Side-chain replacements in a minibinder against a Nitrosomonas aestuarii tetratricopeptide repeat-containing protein

Target sequence: MKQLRGEFPDGLLDQAIEALQQGETDQADSLFQQIENEGEGHIKRVAEAAFQRGKIAQDAIRYTDALEHYENAVRLQPYNTLHLNEAGLLHHTLANYKKAIAYFELVLATLEKFLGKDHPNTRTVQTNLDAAQTALSQSQRD

Starting minibinder, 65 residues: SEEEEIYRKMAKLRDQIVDKIENYSDETLQKILNDPKKKEIREKHKDTDDILAFLEDLADFLKSQ

Predicted starting complex, target first:
């Protein structure tokens, strides 16, 4: 499944992203935590920091932590389709199929409206939604 | 700010939609996901940039089920 992308401003967020790209995951997590704790940053910056902490925790196979961070990002930017899609994918992995379906419906509705049905990102989210629906149906049989 | 208010309203509607979907029985959810009213709501809003109005209609539909 392919990830969706968002836009970021410069400064401390850029430093945190650079550390992550260099594989300095502990430093990156600390910088993202600093962004969240300052409380004076742009809502978009804080949401992106929470999202990146989710990715760091997920890569470390700390799925409960990752989900909490993704949910923080979703709460701060309910419009951000990349955040919703990644949170939905993790919910699916954790067998929270109804939550995954809900997030994928929100993403699909948004992307169909702004990108159209045939856009690759729209098709990807439709596939994610179909997979979650199928998984839910199969869980009923077991 | 105006942007903050829009985000707050969208977050509330998002939470309502998620809560409804999570609380349906599995059978009911499968029927609702295939309900033609969903497509009608998307068509009603296809020509606007106002995602808030779309989310309001979707939440109202789910609430009535």
């Amino acid at each position: 499944m392919k990830q969706l992308r968002g836009e970021f401003p410069d400064g401390l967020l850029d430093q945190a992203i650079e550390a992550l790209q260099q594989g300095e995951t502990d430093q990156a997590d600390s910088l993202f935590q600093q962004i969240e704790n300052e409380g004076e940053g742009h809502i978009k910056r804080v949401a992106e920091a929470a999202f990146q902490r989710g990715k760091i925790a997920q890569d470390a196979i700390r799925y409960t932590d990752a989900l909490e961070h993704y949910e923080n990002a979703v709460r701060l930017q309910p419009y951000n389709t990349l955040h919703l899609n990644e949170a939905g994918l993790l919910h699916h992995t954790l067998a929270n199929y109804k939550k995954a379906i809900a997030y994928f419906e929100l993403v699909l509705a948004t992307l169909e409206k702004f990108l159209g049905k045939d856009h690759p990102n729209t098709r990807t989210v439709q596939t994610n939604l179909d997979a979650a629906q199928t998984a839910l149906s199969q869980s009923q049989r077991d | 700010s105006e942007e903050e208010e829009i985000y707050r309203k969208m977050a509330k509607l998002r939470d309502q939609i998620v809560d409804k979907i999570e609380n349906y029985s599995d059978e009911t959810l499968q029927k609702i996901l295939n309900d033609p009213k969903k497509k009608e709501i998307r068509e009603k809003h296809k020509d606007t940039d106002d995602i808030l109005a779309f989310l309001e209609d979707l939440a109202d539909f789910l609430k009535s089920q």

The site on this tetratricopeptide repeat-containing protein was mostly helical. Binder helix 1 ran from target I43, past the loop residues P78 and Y79, to target K99, A102, Y103 and L106. Helix 2 met target K98, I101, Q133, L136 and Q140, helix 3 faced the charged target residues E105, E112 and K113, and helix 4 rested on target A109 and T110. All structures and outcomes described here were computed, and none was measured.

The first candidate was D26A, and with it predicted binding stayed about where it was. In binder helix 2, D26 had formed a salt bridge with target K98 and a hydrogen bond with Q140. Alanine could make neither but still lay against target L136 and Q140. The polar contacts seemed to bring little net benefit, perhaps because water competed for them. The starting design was kept.

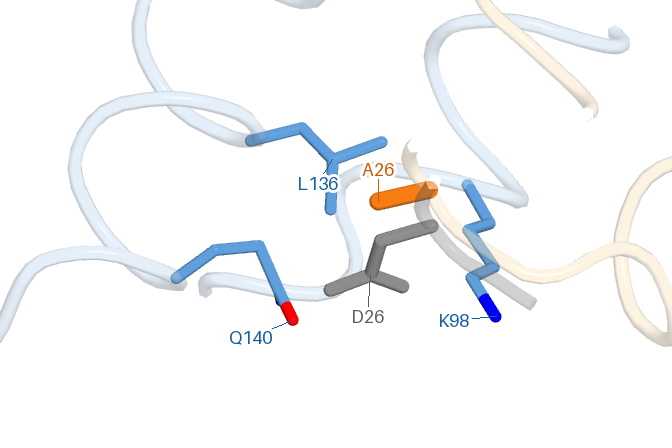
D26A beside target K98, L136 and Q140, with the old side chain in gray, the new one in orange and target residues in blue. These views use one predicted model apiece and draw its polar contacts as dashes; the text counts only contacts that most of the models share.

Bearing Q30H, the binder was predicted to hold the target with about unchanged strength. The glutamine, also in helix 2, had hydrogen-bonded to the backbone and side chain of target Q133, whereas histidine found no lasting partner. Those bonds therefore looked dispensable. The replacement was not carried forward.

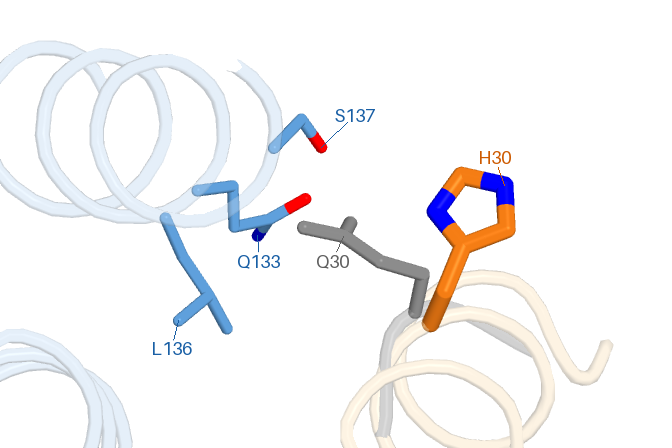
Q30H with target Q133, L136 and S137.

The V18F variant was a weaker predicted binder than the starting design. In helix 1, V18 had nestled among target K99, A102 and Y103. Phenylalanine left K99 and reached target L106, which binder I17 no longer touched. New contacts appeared elsewhere, including binder I21 with target E105, but the bulky ring may have disturbed the seating of the helix. Valine stayed.

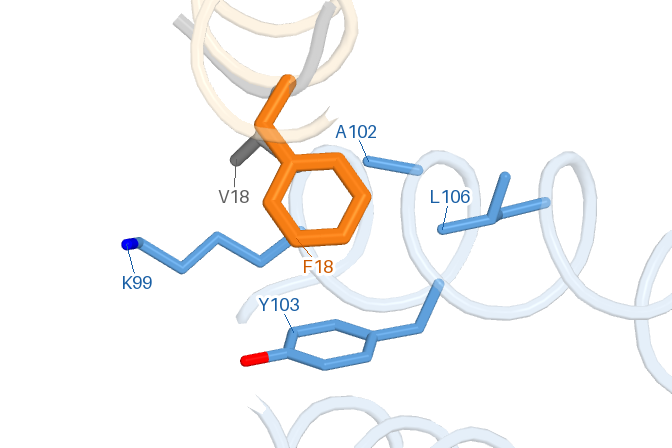
V18F with target K99, A102, Y103 and L106.

As for I51Y, the binder ended up binding better in the prediction. Isoleucine in helix 4 had touched only target T110. Tyrosine kept that contact, added a hydrogen bond to T110 and extended to target Y79, K113 and F114. A broad ring with a polar tip plausibly suited this patch of aromatic and polar side chains. Although binder R42 lost its salt bridge with target E105, the I51Y variant became the best design so far.

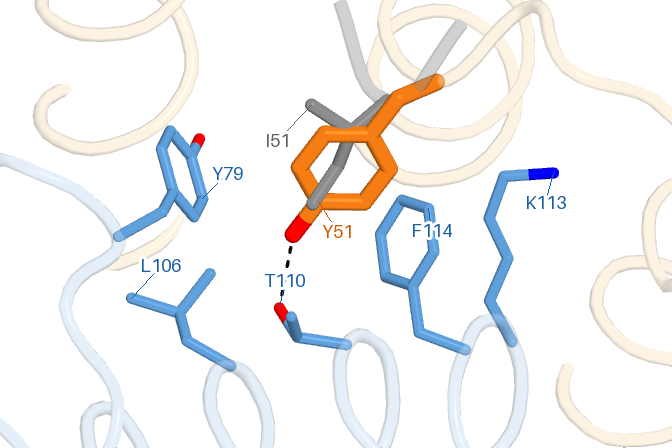
I51Y with target Y79, L106, T110, K113 and F114.

In the M10W+Y24W+R42H variant, predicted recognition of the target was far poorer than in the best design so far. Binder M10 had lain against target Y79, the backbone of binder Y24 had bonded to target K98, and binder R42 had paired with target E112. The candidate could not be placed reliably, so its new contacts were unknown. Crowding by tryptophan and loss of the arginine's charge were possible causes that could not be separated. The set was dropped.

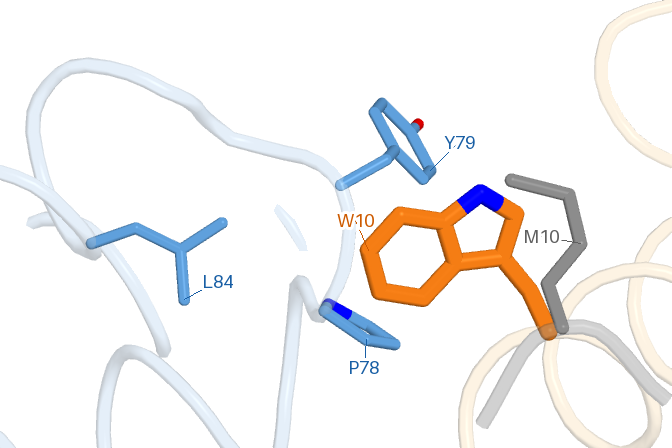
M10W with target P78, Y79 and L84.

When it came to A11R+R14N+Q30Y, predicted binding got much worse. Binder A11 had sat against target P78, while binder R14 had bonded to the backbone of target V74 and lain along P78, Y79 and L106. No trustworthy complex emerged. Binder Q30 had already given up its bonds to target Q133 without evident cost, which cast suspicion on the helix 1 changes, though tyrosine might have behaved differently from histidine. None was retained.

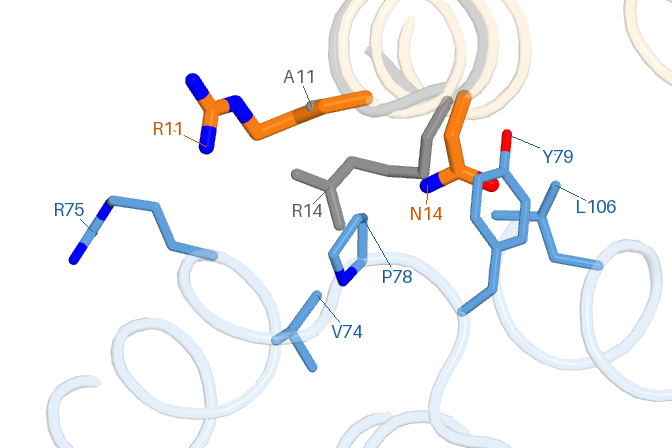
R14N and A11R, laid onto the earlier design's pose, with target V74, R75, P78, Y79 and L106.

Bearing E22D, the binder was expected to bind less strongly. Aspartate kept both the negative charge and the contact with target K99, but farther back along helix 1, binder M10 and R14 lost their backbone hydrogen bonds to target Y79. The shorter side chain may have altered how the helix lay. The best design so far still carried only I51Y.

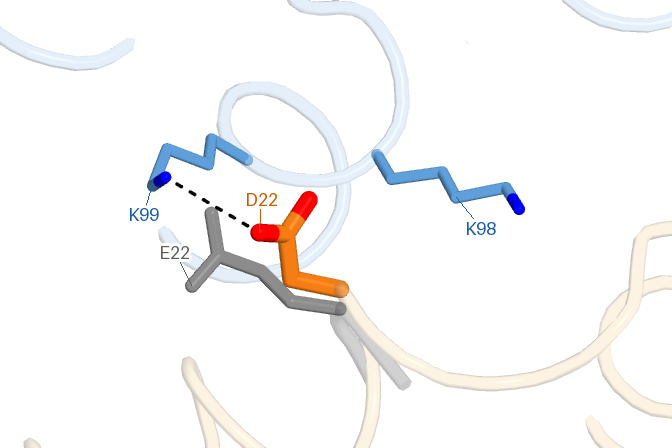
E22D with target K98 and K99.

The M10L+V18A+L55A variant was computed to be a far weaker binder than the best design so far. Binder M10 and L55 had both touched target Y79, and binder V18 had filled the space by target K99, A102 and Y103. Trimming or reshaping these side chains probably removed useful nonpolar packing, but no dependable arrangement of the complex was available to confirm it. The candidate was set aside.

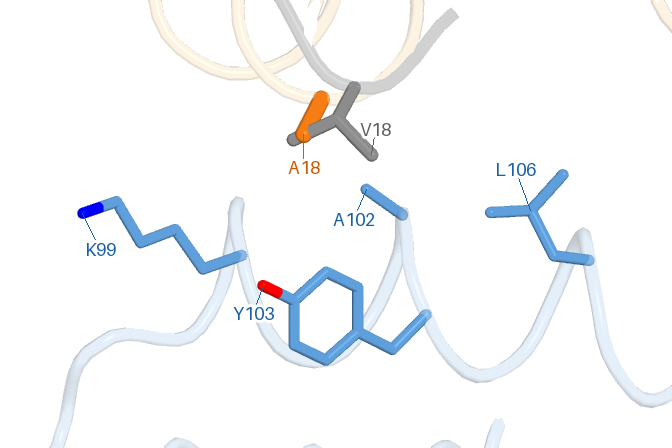
V18A with target K99, A102, Y103 and L106.

As for Y7L+A11S+E22H, the binder ended up with much worse predicted binding. All three positions lay in helix 1, where Y7 and A11 had touched target P78 and E22 had touched target K99. The variant's position on the target was uncertain. Removing a ring and adding a hydroxyl may have spoiled the nonpolar packing around the proline, although the histidine could also have contributed. These replacements were discarded.

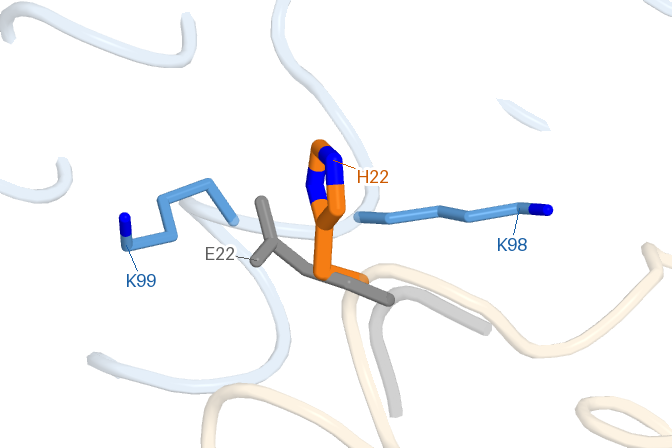
E22H, laid onto the earlier design's pose, with target K98 and K99.

In the K46M variant, modelled recognition was about equal to that of the best design so far. Lysine in binder helix 3 had only grazed target K113, and methionine did the same. Removing a positive charge near another apparently mattered little with so slight a contact, and K46 was kept.

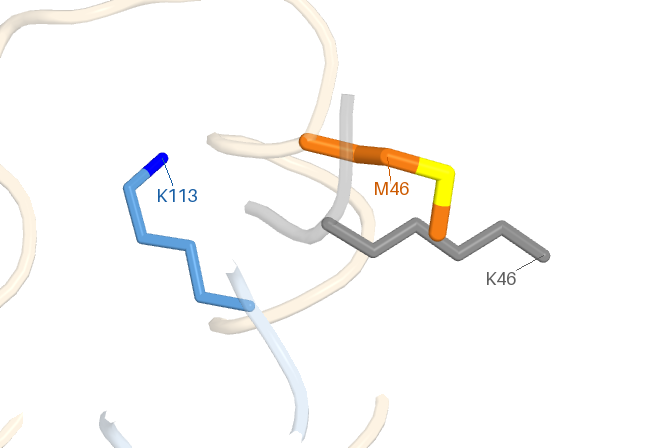
K46M with target K113.

With M10S+E22Q+D49Y, predicted binding got far worse. The binder shifted on the target, and S10 lost the hold that methionine had had on target Y79. Binder Q22 now hydrogen-bonded to target E71, R75 and Y103, while Y49, in a binder loop, bonded to the backbone of target A109 and leaned on K113. Meanwhile binder Y7 left target P78 and binder I17 left target L106. The new polar contacts apparently did not repay the loss of the earlier fit, and the set was not kept.

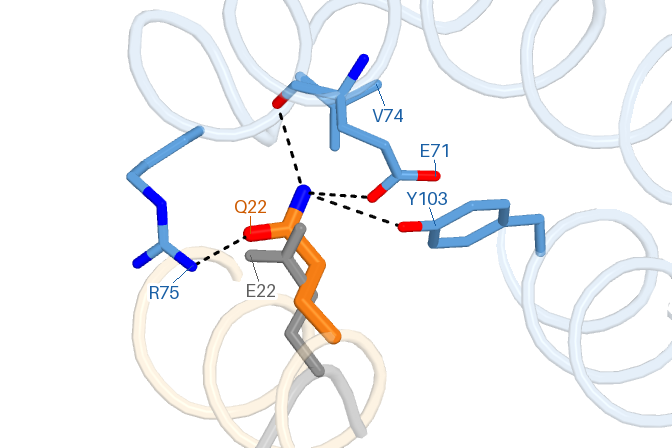
E22Q, with the old binder laid onto the new pose, beside target E71, V74, R75 and Y103.

Bearing Y51K, the binder was predicted to bind much less strongly. Lysine still reached target F114 but lost the tyrosine's contacts with target Y79, T110 and K113, including the hydrogen bond. It also brought a positive charge near target K113. Alongside the isoleucine result, this suggested that the patch favored a broad, uncharged ring and that length alone was insufficient. Y51 stayed.

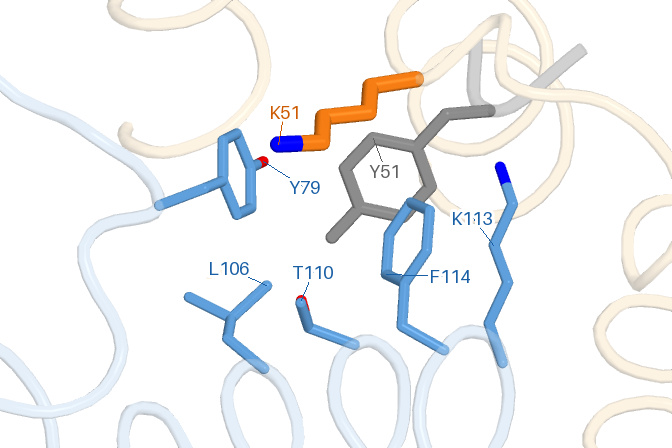
Y51K with target Y79, L106, T110, K113 and F114.

The R14Y+L29I+Y51D variant was a far weaker predicted binder than the best design so far. It gave up the arginine that had bonded to target V74, reshaped the leucine against target K98 and I101, and put a short acid in place of the helix 4 tyrosine. No reliable binding geometry was found. Losing Y51 again was a plausible contributor, but its share could not be isolated, and the set was dropped.

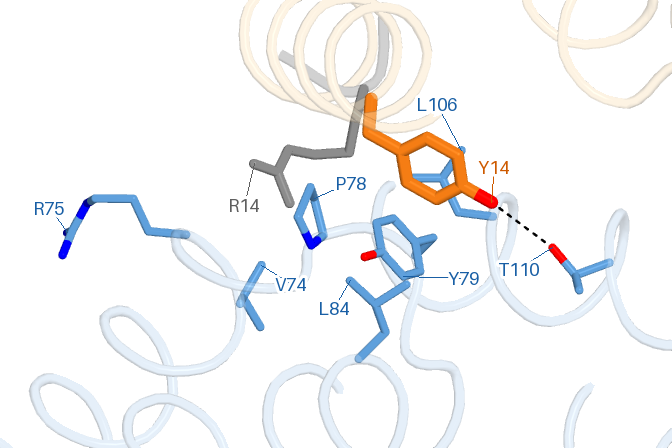
R14Y with target V74, P78, Y79, L106 and their neighbors.

As for E22D+D26A+L58F, the binder ended up with better predicted binding. In helix 4, L58 had made no persistent contact, whereas phenylalanine reached target L106. Binder D22 stayed against target K99, and binder A26 against target L136 and Q140. Helix 1 contacts also changed, as binder E4 and Y7 met target I43, and Y7 hydrogen-bonded to target Y79 while binder M10 let go of it.

Added nonpolar packing by F58 was an attractive explanation, since E22D alone had been unfavorable and D26A about neutral in the starting design. However, L58F was never tried alone, and the replacements may have depended on one another. All three joined I51Y in the best design so far.

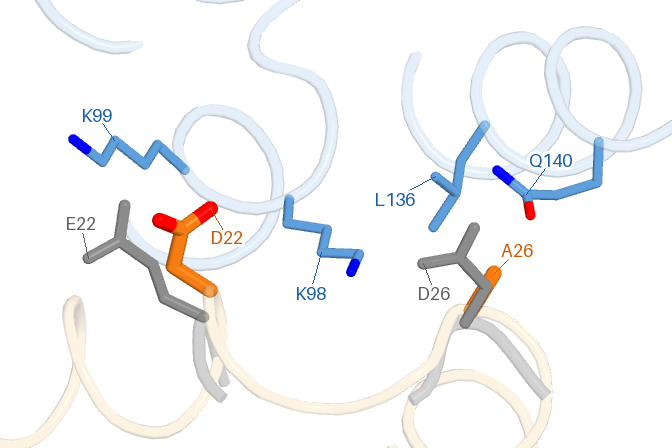
D26A and E22D with target K98, K99, L136 and Q140.

In the E4P+L29A+H45K variant, predicted recognition was far poorer than in the best design so far. Binder E4 had touched target I43, L29 had rested on target K98 and I101, and H45 had only brushed target K113. The complex was too uncertain to show new contacts. Proline might have disturbed helix 1, alanine might have left a gap, or lysine might have repelled target K113. None was carried forward.

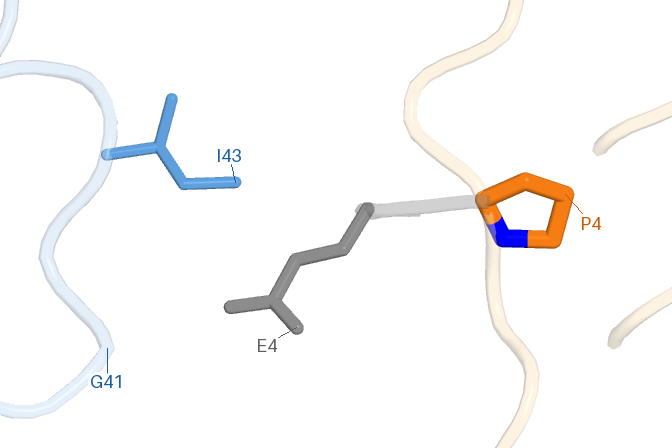
E4P, laid onto the earlier design's pose, with target G41 and I43.

When it came to H45Y, predicted binding got better. Where histidine in helix 3 had hardly reached target K113, tyrosine lay against both A109 and K113 and formed a backbone hydrogen bond to the latter. Binder K46 and D49 also engaged target K113, although binder T48 lost its backbone bond to it. The larger ring probably covered the alanine and the hydrocarbon stem of the lysine more effectively. H45Y was kept.

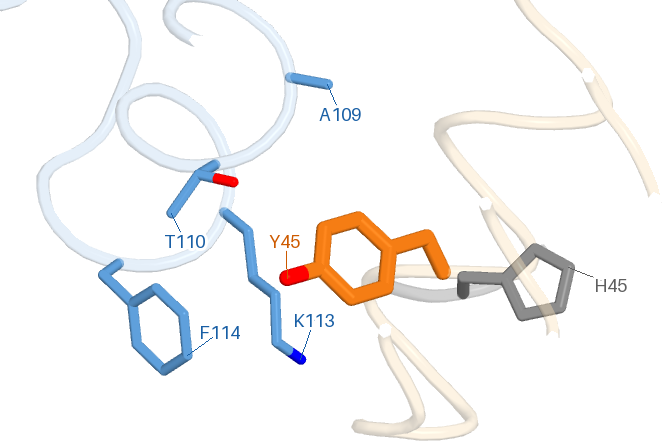
H45Y with target A109, T110, K113 and F114.

The best design overall was E22D+D26A+H45Y+I51Y+L58F. It was predicted to bind far better than the starting design, and its interface was modelled with confidence.

Final sequence: SEEEEIYRKMAKLRDQIVDKIDNYSAETLQKILNDPKKKEIREKYKDTDDYLAFLEDFADFLKSQ

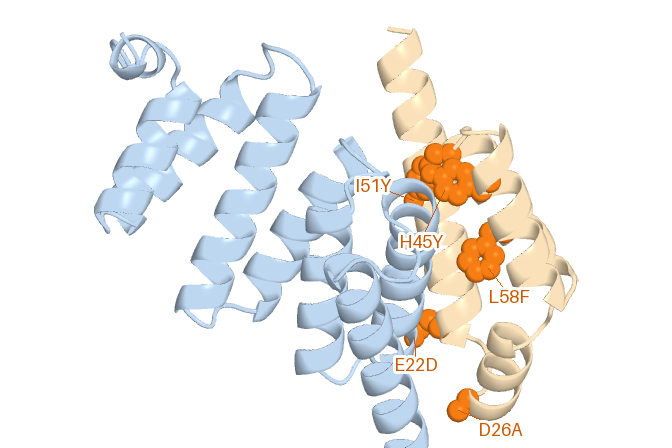
The whole final complex, with the target in pale blue, the binder in pale orange and the side chains that differ from the start as orange spheres.

Taken together, the predictions favored aromatic side chains on binder helices 3 and 4, with the clearest support for tyrosine at positions 45 and 51. In the final complex, binder Y45 covered target A109 and K113, while Y51 had changed partners, keeping target Y79 and bonding to the backbone of P78. Binder F54 and F58 both lay against target L106, though neither was tested alone.

Elsewhere, the favored design kept compact nonpolar packing, with binder V18 and I21 against target A102 and binder L29 and L33 against target I101. Binder Y7, M10, A11 and R14 lined the target stretch from V74 to Y79. Complementary charges completed the interface, pairing binder R14 with target E71, K38 and R42 with target E105, R42 also with target E112, and D49 with target K113. Most of these roles rested on modelled contacts and grouped replacements. Binder positions 26, 30 and 46 each tolerated the single replacement tried.

The predictions disfavored a bulky ring at binder position 18, lysine at 51, and aspartate at 22 on its own. Combinations that altered the helix 1 residues facing target P78 and Y79 consistently fared much worse, even when new hydrogen bonds formed elsewhere.